Target, a VPS9 domain-containing protein from Bacillales: MLVEEAKKRIEYLQEYIRMIENYTPTTMEEEAVYLYVQLESVTKVVQELNKKGYRIGNRKLTTVDVSNIIRAKPKDEMHELAKRMFTKNRKRGSRYW

Starting antibody Fv: VH: QVQLQESGPGLVKPSETLSLTCTVSGFSIIFAFLHWVRQAPGKGLEWLGVIRSARNRDYNTPFTSRLTISVDTSKNQFSLKLSSVTAADTAVYYCARLRGRGLAHWGQGTLVTVSS VL: EIVLTQSPDFQSVTPKEKVTITCRASQSVGNDLHWYQQKPDQSPKLLIKHASTLQSGIPSRFSGSGSGTDFTLTINSLEAEDAATYYCQQDYSDPYTFGQGTKLEIK

Structure prediction before any mutation:
Amino acid sequence: MLVEEAKKRIEYLQEYIRMIENYTPTTMEEEAVYLYVQLESVTKVVQELNKKGYRIGNRKLTTVDVSNIIRAKPKDEMHELAKRMFTKNRKRGSRYW
Amino acid sequence: QVQLQESGPGLVKPSETLSLTCTVSGFSIIFAFLHWVRQAPGKGLEWLGVIRSARNRDYNTPFTSRLTISVDTSKNQFSLKLSSVTAADTAVYYCARLRGRGLAHWGQGTLVTVSS
Amino acid sequence: EIVLTQSPDFQSVTPKEKVTITCRASQSVGNDLHWYQQKPDQSPKLLIKHASTLQSGIPSRFSGSGSGTDFTLTINSLEAEDAATYYCQQDYSDPYTFGQGTKLEIK
Repeated sequence: MLVEEAKKRIEYLQEYIRMIENYTPTTMEEEAVYLYVQLESVTKVVQELNKKGYRIGNRKLTTVDVSNIIRAKPKDEMHELAKRMFTKNRKRGSRYW
Repeated sequence: QVQLQESGPGLVKPSETLSLTCTVSGFSIIFAFLHWVRQAPGKGLEWLGVIRSARNRDYNTPFTSRLTISVDTSKNQFSLKLSSVTAADTAVYYCARLRGRGLAHWGQGTLVTVSS
Repeated sequence: EIVLTQSPDFQSVTPKEKVTITCRASQSVGNDLHWYQQKPDQSPKLLIKHASTLQSGIPSRFSGSGSGTDFTLTINSLEAEDAATYYCQQDYSDPYTFGQGTKLEIK
């Protein structure tokens, strides 16, 4: 690997870390995508959101609710990262298994 | 510190292509959502479009056939090309960066006049 | 497309008075509404995001409220430097749109 390629990979990882560490979610939708980037599990995200007291009307969130939030057109960089991870993970997991 | 700076020709002839570059510093454009917004003299703000970190783009409806937003990561630049311009495209053009939600960082703007 | 209608278009105001600017969306945008200040010959400046979250470095005399279709920007004690044009903006759905602007001048 050339030194300039290594420097670009380092810059990428540094910006990736900065983006995640400096993200402050303020809505249910922002929290959902932020948690997904960290947990990579729709089920775990649903559990955390319900534990934090988020609701849709009078009911608890389901995995469909969280999947729909992640699939929506990205509104910010965290949402876009979550959607890319979700799409990649769904392709690996959606084949018969 | 984050900075954005627009550059390009201030005068463009009708029917030609308006071409602008936004040079950024203080952040990597790898994950950034980068927007173009314009403001005709004495008028309000008009959103033109966005390029996202996955390099997918969305353009405001009237511009879908004329507008191209692109990025050059090696130069830390993104650009706008607007084809077939008329006097109605005379405006100050801003580049802007989304940070979380909201357009938190703006360039200073550059006036582009479309005139024969 | 979601149309944002601001009121008033223009207001001449006395320093130290309370100023209220409204933004009405043609359909619900939830809390996906943001406020910007633009002084003459300057770029817009983000004041408030998500209807009510005041941005770092913005004076506390600015506040935002509302959700759904009706939103308000409030300046509780107007200062001379607040003379500017104010815009609301939604990013709930494409295309993102701005209100037509509200120009504040000092009497």

The site combines a helical patch around Y12, E15, Y16 and M19 with the K73 to D76 loop and the helix after it, which carries E77, E80 and R84. Target residues have no prefix, while H: and L: mark the binder's heavy and light chains, each numbered sequentially. Every structure and outcome here is computed, and none is measured.

At the start, H:F31 lies against the helical patch, helped by H:S28 and H:I30, while H:F33 covers P74 through E77 and E80. H:D58 and L:D94 form salt bridges with K73, and L:D32 with K75.

Step 1, H:F33S+H:S53N, is a large predicted regression from the starting design. The H:F33 ring in CDR-H1 spans the junction of loop and helix, whereas H:S53 in CDR-H2 only grazes E80 and R84. The variant has no reliable pose. Serine cannot replace that broad packing surface, which is a plausible cause, though the two mutations are not separated.

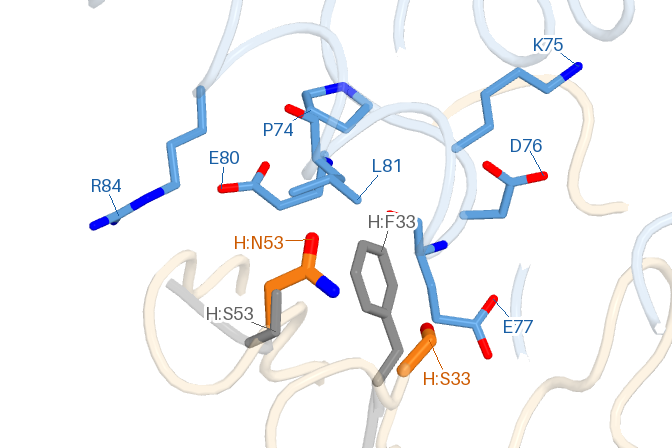
H:F33S+H:S53N near P74 to E77, E80 and R84, with old side chains gray, new ones orange and target residues blue. These views use one predicted model apiece and draw its polar contacts as dashes; the text follows the consensus of the predictions, so the two can differ.

If H:S28K+H:F31R+H:S53K goes in at step 2, the target is expected to find a far looser partner. Extra positive charge looks reasonable near E15 and E80, but no dependable binding mode emerges. H:F31 normally rests on Y12, E15, Y16 and M19, and that largely aromatic and greasy surface probably suits a ring better than arginine. Either lysine could also contribute.

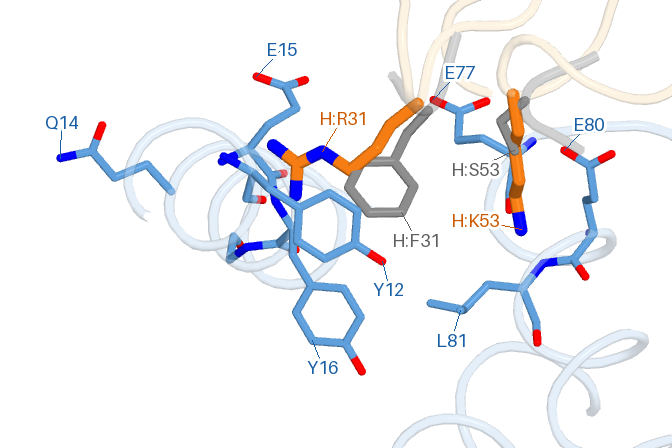
H:F31R+H:S53K overlaid on the earlier pose, near Y12, E15, Y16 and E80.

With H:S28K+H:R101N+L:Y92W applied in step 3, predicted binding is sharply reduced. Beforehand, H:S28 touches E15, H:R101 in CDR-H3 leans on K75 despite their like charges, and L:Y92 makes a backbone hydrogen bond with K75. The variant cannot be placed with confidence, so the culprit is unclear. Any relief of charge repulsion is evidently not enough.

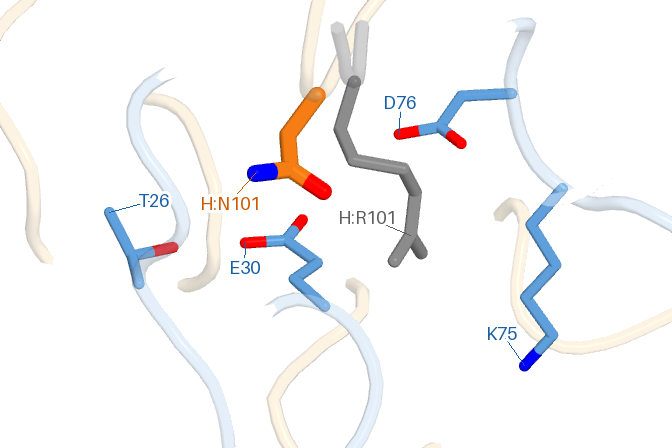
H:R101N overlaid on the earlier pose, beside T26, E30, K75 and D76.

Step 4, H:F33K+H:S53N, is modelled as a large setback from the start. Lysine could in principle pair with D76, E77 or E80, all touched by the original ring, yet no convincing pose results. This spot may need flat packing more than complementary charge, although H:S53N accompanies both replacements of H:F33 and remains a suspect.

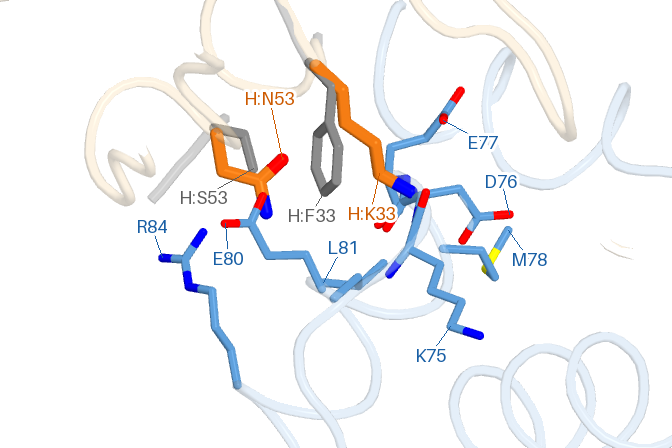
H:F33K+H:S53N overlaid on the earlier pose, near D76, E77, E80 and R84.

Build in H:R52N+H:D58E+L:Y92W at step 5, and the predicted partnership is about unchanged. In CDR-H2, H:E58 keeps the K73 salt bridge, and H:N52 brushes E80 where arginine brushed K73, P74 and E80. L:W92 loses the backbone hydrogen bond with K75, and H:R101 stops packing there. New packing by H:I30, H:F31 and H:L98 may compensate. The start remains the current lead.

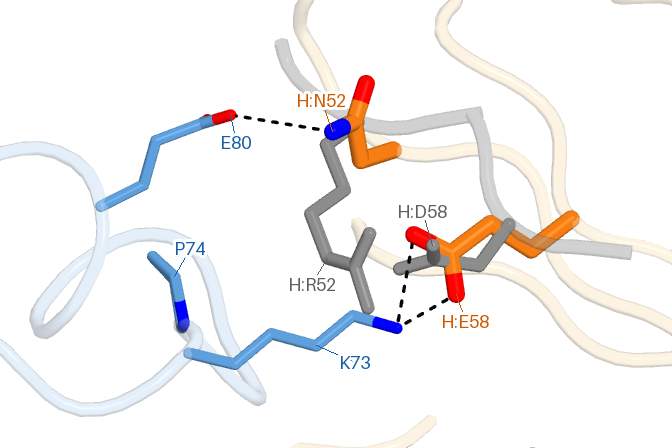
H:R52N+H:D58E beside K73, P74 and E80.

With H:G100N+L:D94E in step 6, predicted binding is enhanced, and this becomes the current lead. Glycine in CDR-H3 only skims Y23 and K75 to E77, while asparagine supplies a side chain that rests against Y23. In CDR-L3, the longer acid preserves the K73 salt bridge. Filling space beside Y23 is the more visible explanation, but the mutations arrive together.

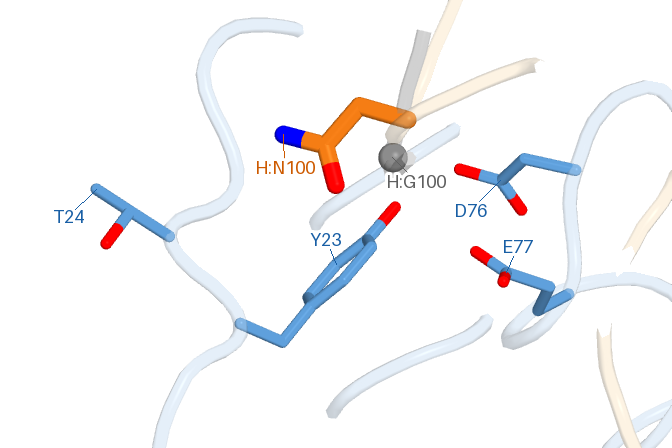
H:G100N among Y23, T24, D76 and E77.

Step 7, L:N31R, gives essentially no computed change from the current lead and is not kept. Neither side chain at this CDR-L1 position holds a steady target contact, so the added charge apparently has no partner. A hydrogen bond appears between H:N100 and the T24 backbone, without evident benefit.

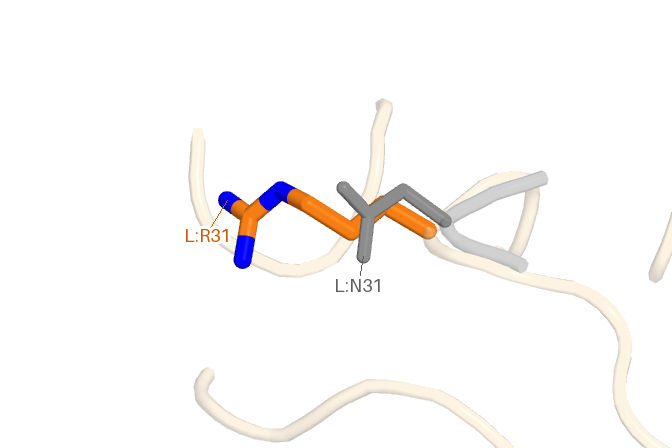
L:N31R, with no target residue close enough to draw.

If H:I30R+H:N100S+L:H50R is introduced at step 8, the target is predicted to get a looser partner. H:R30 trades isoleucine's packing on E11 for packing and a salt bridge with E15, still touching Y12. H:S100 exchanges Y23 packing for a hydrogen bond to E30, and L:R50 stays against T27 while pairing with E29. These contacts look attractive and do not explain the decline. Possibly the new polar pairs fail to repay the cost of shedding water.

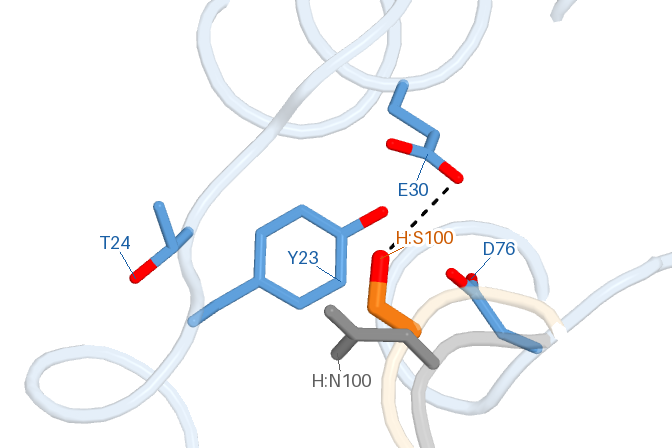
H:N100S near Y23, T24, E30 and D76.

With H:I29V+H:A54G+L:E94D in step 9, modelled binding is roughly maintained, and the current lead stays. Neither heavy-chain position engages the target steadily before or after, and L:D94 still pairs with K73. Either acid seems adequate there, which indirectly points toward H:G100N as the useful part of step 6.

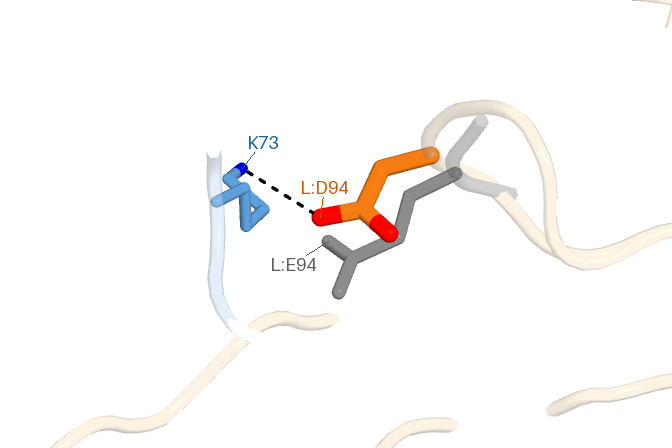
L:E94D beside K73.

Step 10, H:R55E, is predicted to be about level with the current lead. This CDR-H2 arginine lies against R84, positive against positive, and glutamate turns the encounter into a salt bridge. The chemistry looks better, but the gain may be offset by lost packing or competition from water. The mutation is not adopted at this step.

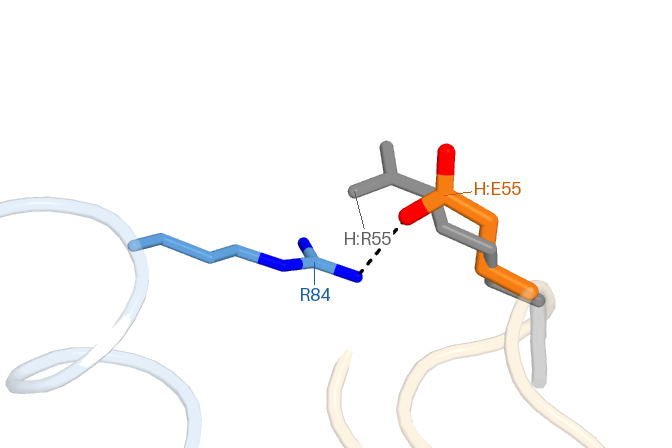
H:R55E beside R84.

Put in H:R52L+H:R55E+L:E94D at step 11, and the expected result is a much looser partner, with no trustworthy pose. The latter two mutations were each tolerated earlier, so suspicion falls on H:R52L, or on the combination. H:R52 only lightly meets K73, P74 and E80, and asparagine was tolerated there in step 5. These charged surroundings may therefore call for a polar side chain, without requiring arginine.

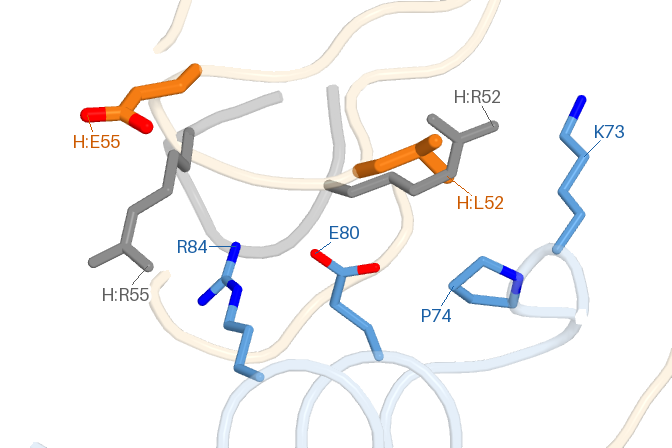
H:R52L+H:R55E near K73, P74, E80 and R84.

With H:I30V+H:F31E+H:R101W applied in step 12, predicted binding is reduced, and the antibody docks differently. H:V30 loses the contacts with E11 and Y12. H:E31 leaves the helical patch and merely grazes R9 and G93 to R95. H:W101 sits against R90 and K91 instead of K75, making a backbone hydrogen bond with K91. Replacing a ring with an acid near E15 plausibly undermines the original pose, though the other mutations may share responsibility.

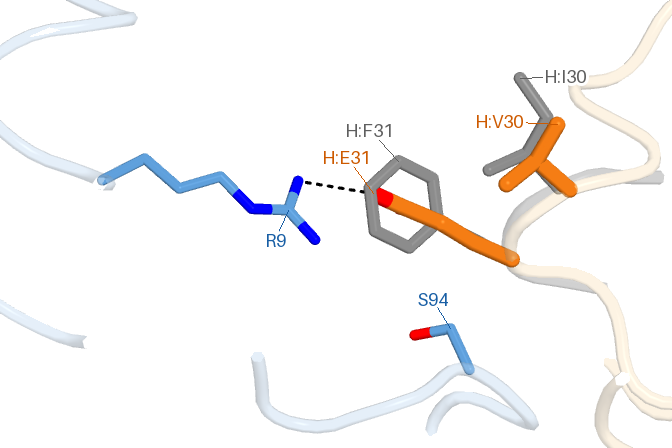
H:F31E+H:I30V near R9 and S94, with the earlier binder overlaid on the variant's pose.

Step 13, H:R55A, computes as about equal to the current lead and is left behind. Alanine removes the like-charge encounter with R84 along with most of the packing. Elsewhere, H:S53 gains a backbone hydrogen bond with R84 and packing around K73 increases, while H:R97 loses a salt bridge with E77. Arginine, glutamate and alanine perform similarly, so position H:55 looks permissive.

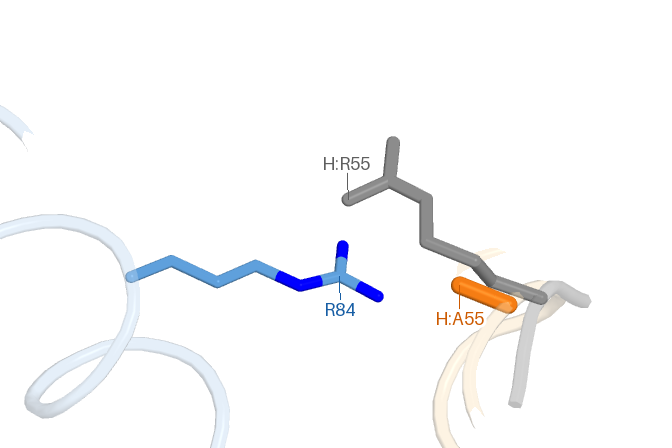
H:R55A beside R84.

If H:R55E+L:N31T+L:T53I is engineered in at step 14, the target is predicted to find a tighter partner, and all three mutations join the current lead. H:E55 again pairs with R84, and position L:31 still has no steady contact. In CDR-L2, L:I53 reaches T26, where threonine made no lasting contact. Since H:R55E alone was neutral, this added nonpolar packing is a reasonable explanation, but a joint effect is also possible.

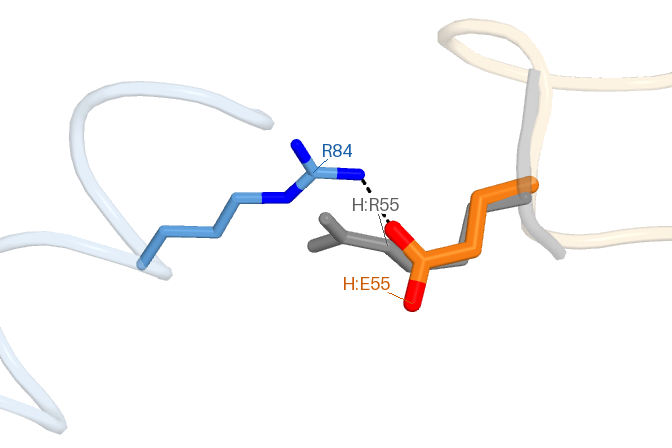
H:R55E shown with target residue R84.

With H:L98Q in step 15, computed binding is enhanced, and the mutation is kept. Leucine in CDR-H3 lies against the charged D76, whereas glutamine hydrogen-bonds to the K75 backbone. Its neighbours adjust: H:N100 exchanges Y23 packing for a hydrogen bond to D76, H:F33 releases K75, and H:D58 and L:E94 settle against K73. This single mutation earns the credit, probably because an amide suits the polar loop better than a hydrocarbon does.

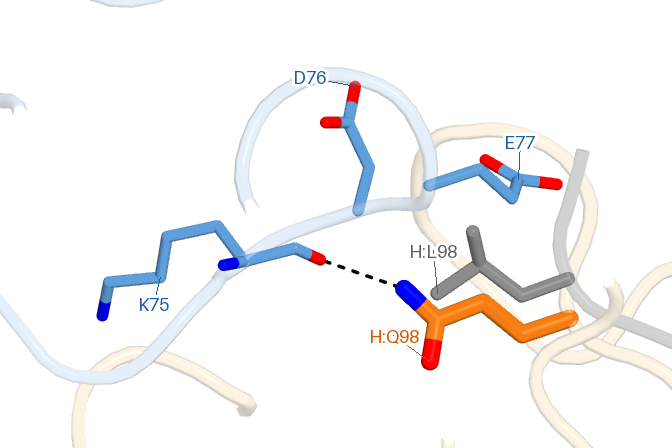
H:L98Q beside K75, D76 and E77.

The best design overall carries H:R55E+H:L98Q+H:G100N+L:N31T+L:T53I+L:D94E: VH: QVQLQESGPGLVKPSETLSLTCTVSGFSIIFAFLHWVRQAPGKGLEWLGVIRSAENRDYNTPFTSRLTISVDTSKNQFSLKLSSVTAADTAVYYCARQRNRGLAHWGQGTLVTVSS VL: EIVLTQSPDFQSVTPKEKVTITCRASQSVGTDLHWYQQKPDQSPKLLIKHASILQSGIPSRFSGSGSGTDFTLTINSLEAEDAATYYCQQDYSEPYTFGQGTKLEIK

It is predicted to bind far better than the start, although confidence in its modelled interface is only moderate.

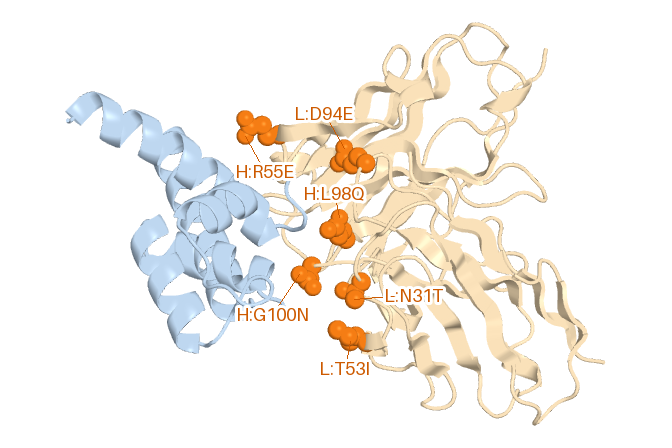
The whole final complex, with the target pale blue, the binder pale orange and side chains that differ from the start as orange spheres.

For this target, the predictions favor aromatic packing surrounded by well-placed polar groups. That means keeping H:F31 on Y12, E15, Y16 and M19, with H:I30 alongside, and H:F33 across P74, D76, E77 and E80. They favor acids at H:58 and L:94 for K73, with either length apparently acceptable. In CDR-H3 they favor amides, with H:Q98 reaching the K75 backbone and H:N100 bonding to E30, D76 and E77. Position H:52 seems best kept polar, and its arginine ends up paired with E80. Isoleucine at L:53 may help, though its T26 contact is not a steady feature of the final model, while H:55 and L:31 allow some variety.

The predictions disfavor combinations that replace either phenylalanine with a small or charged residue, put leucine at H:52, or replace H:R101, though none of these mutations is tested alone. They also give no support to adding lysine or arginine simply because the target has acids nearby, since a new salt bridge does not by itself ensure better predicted binding.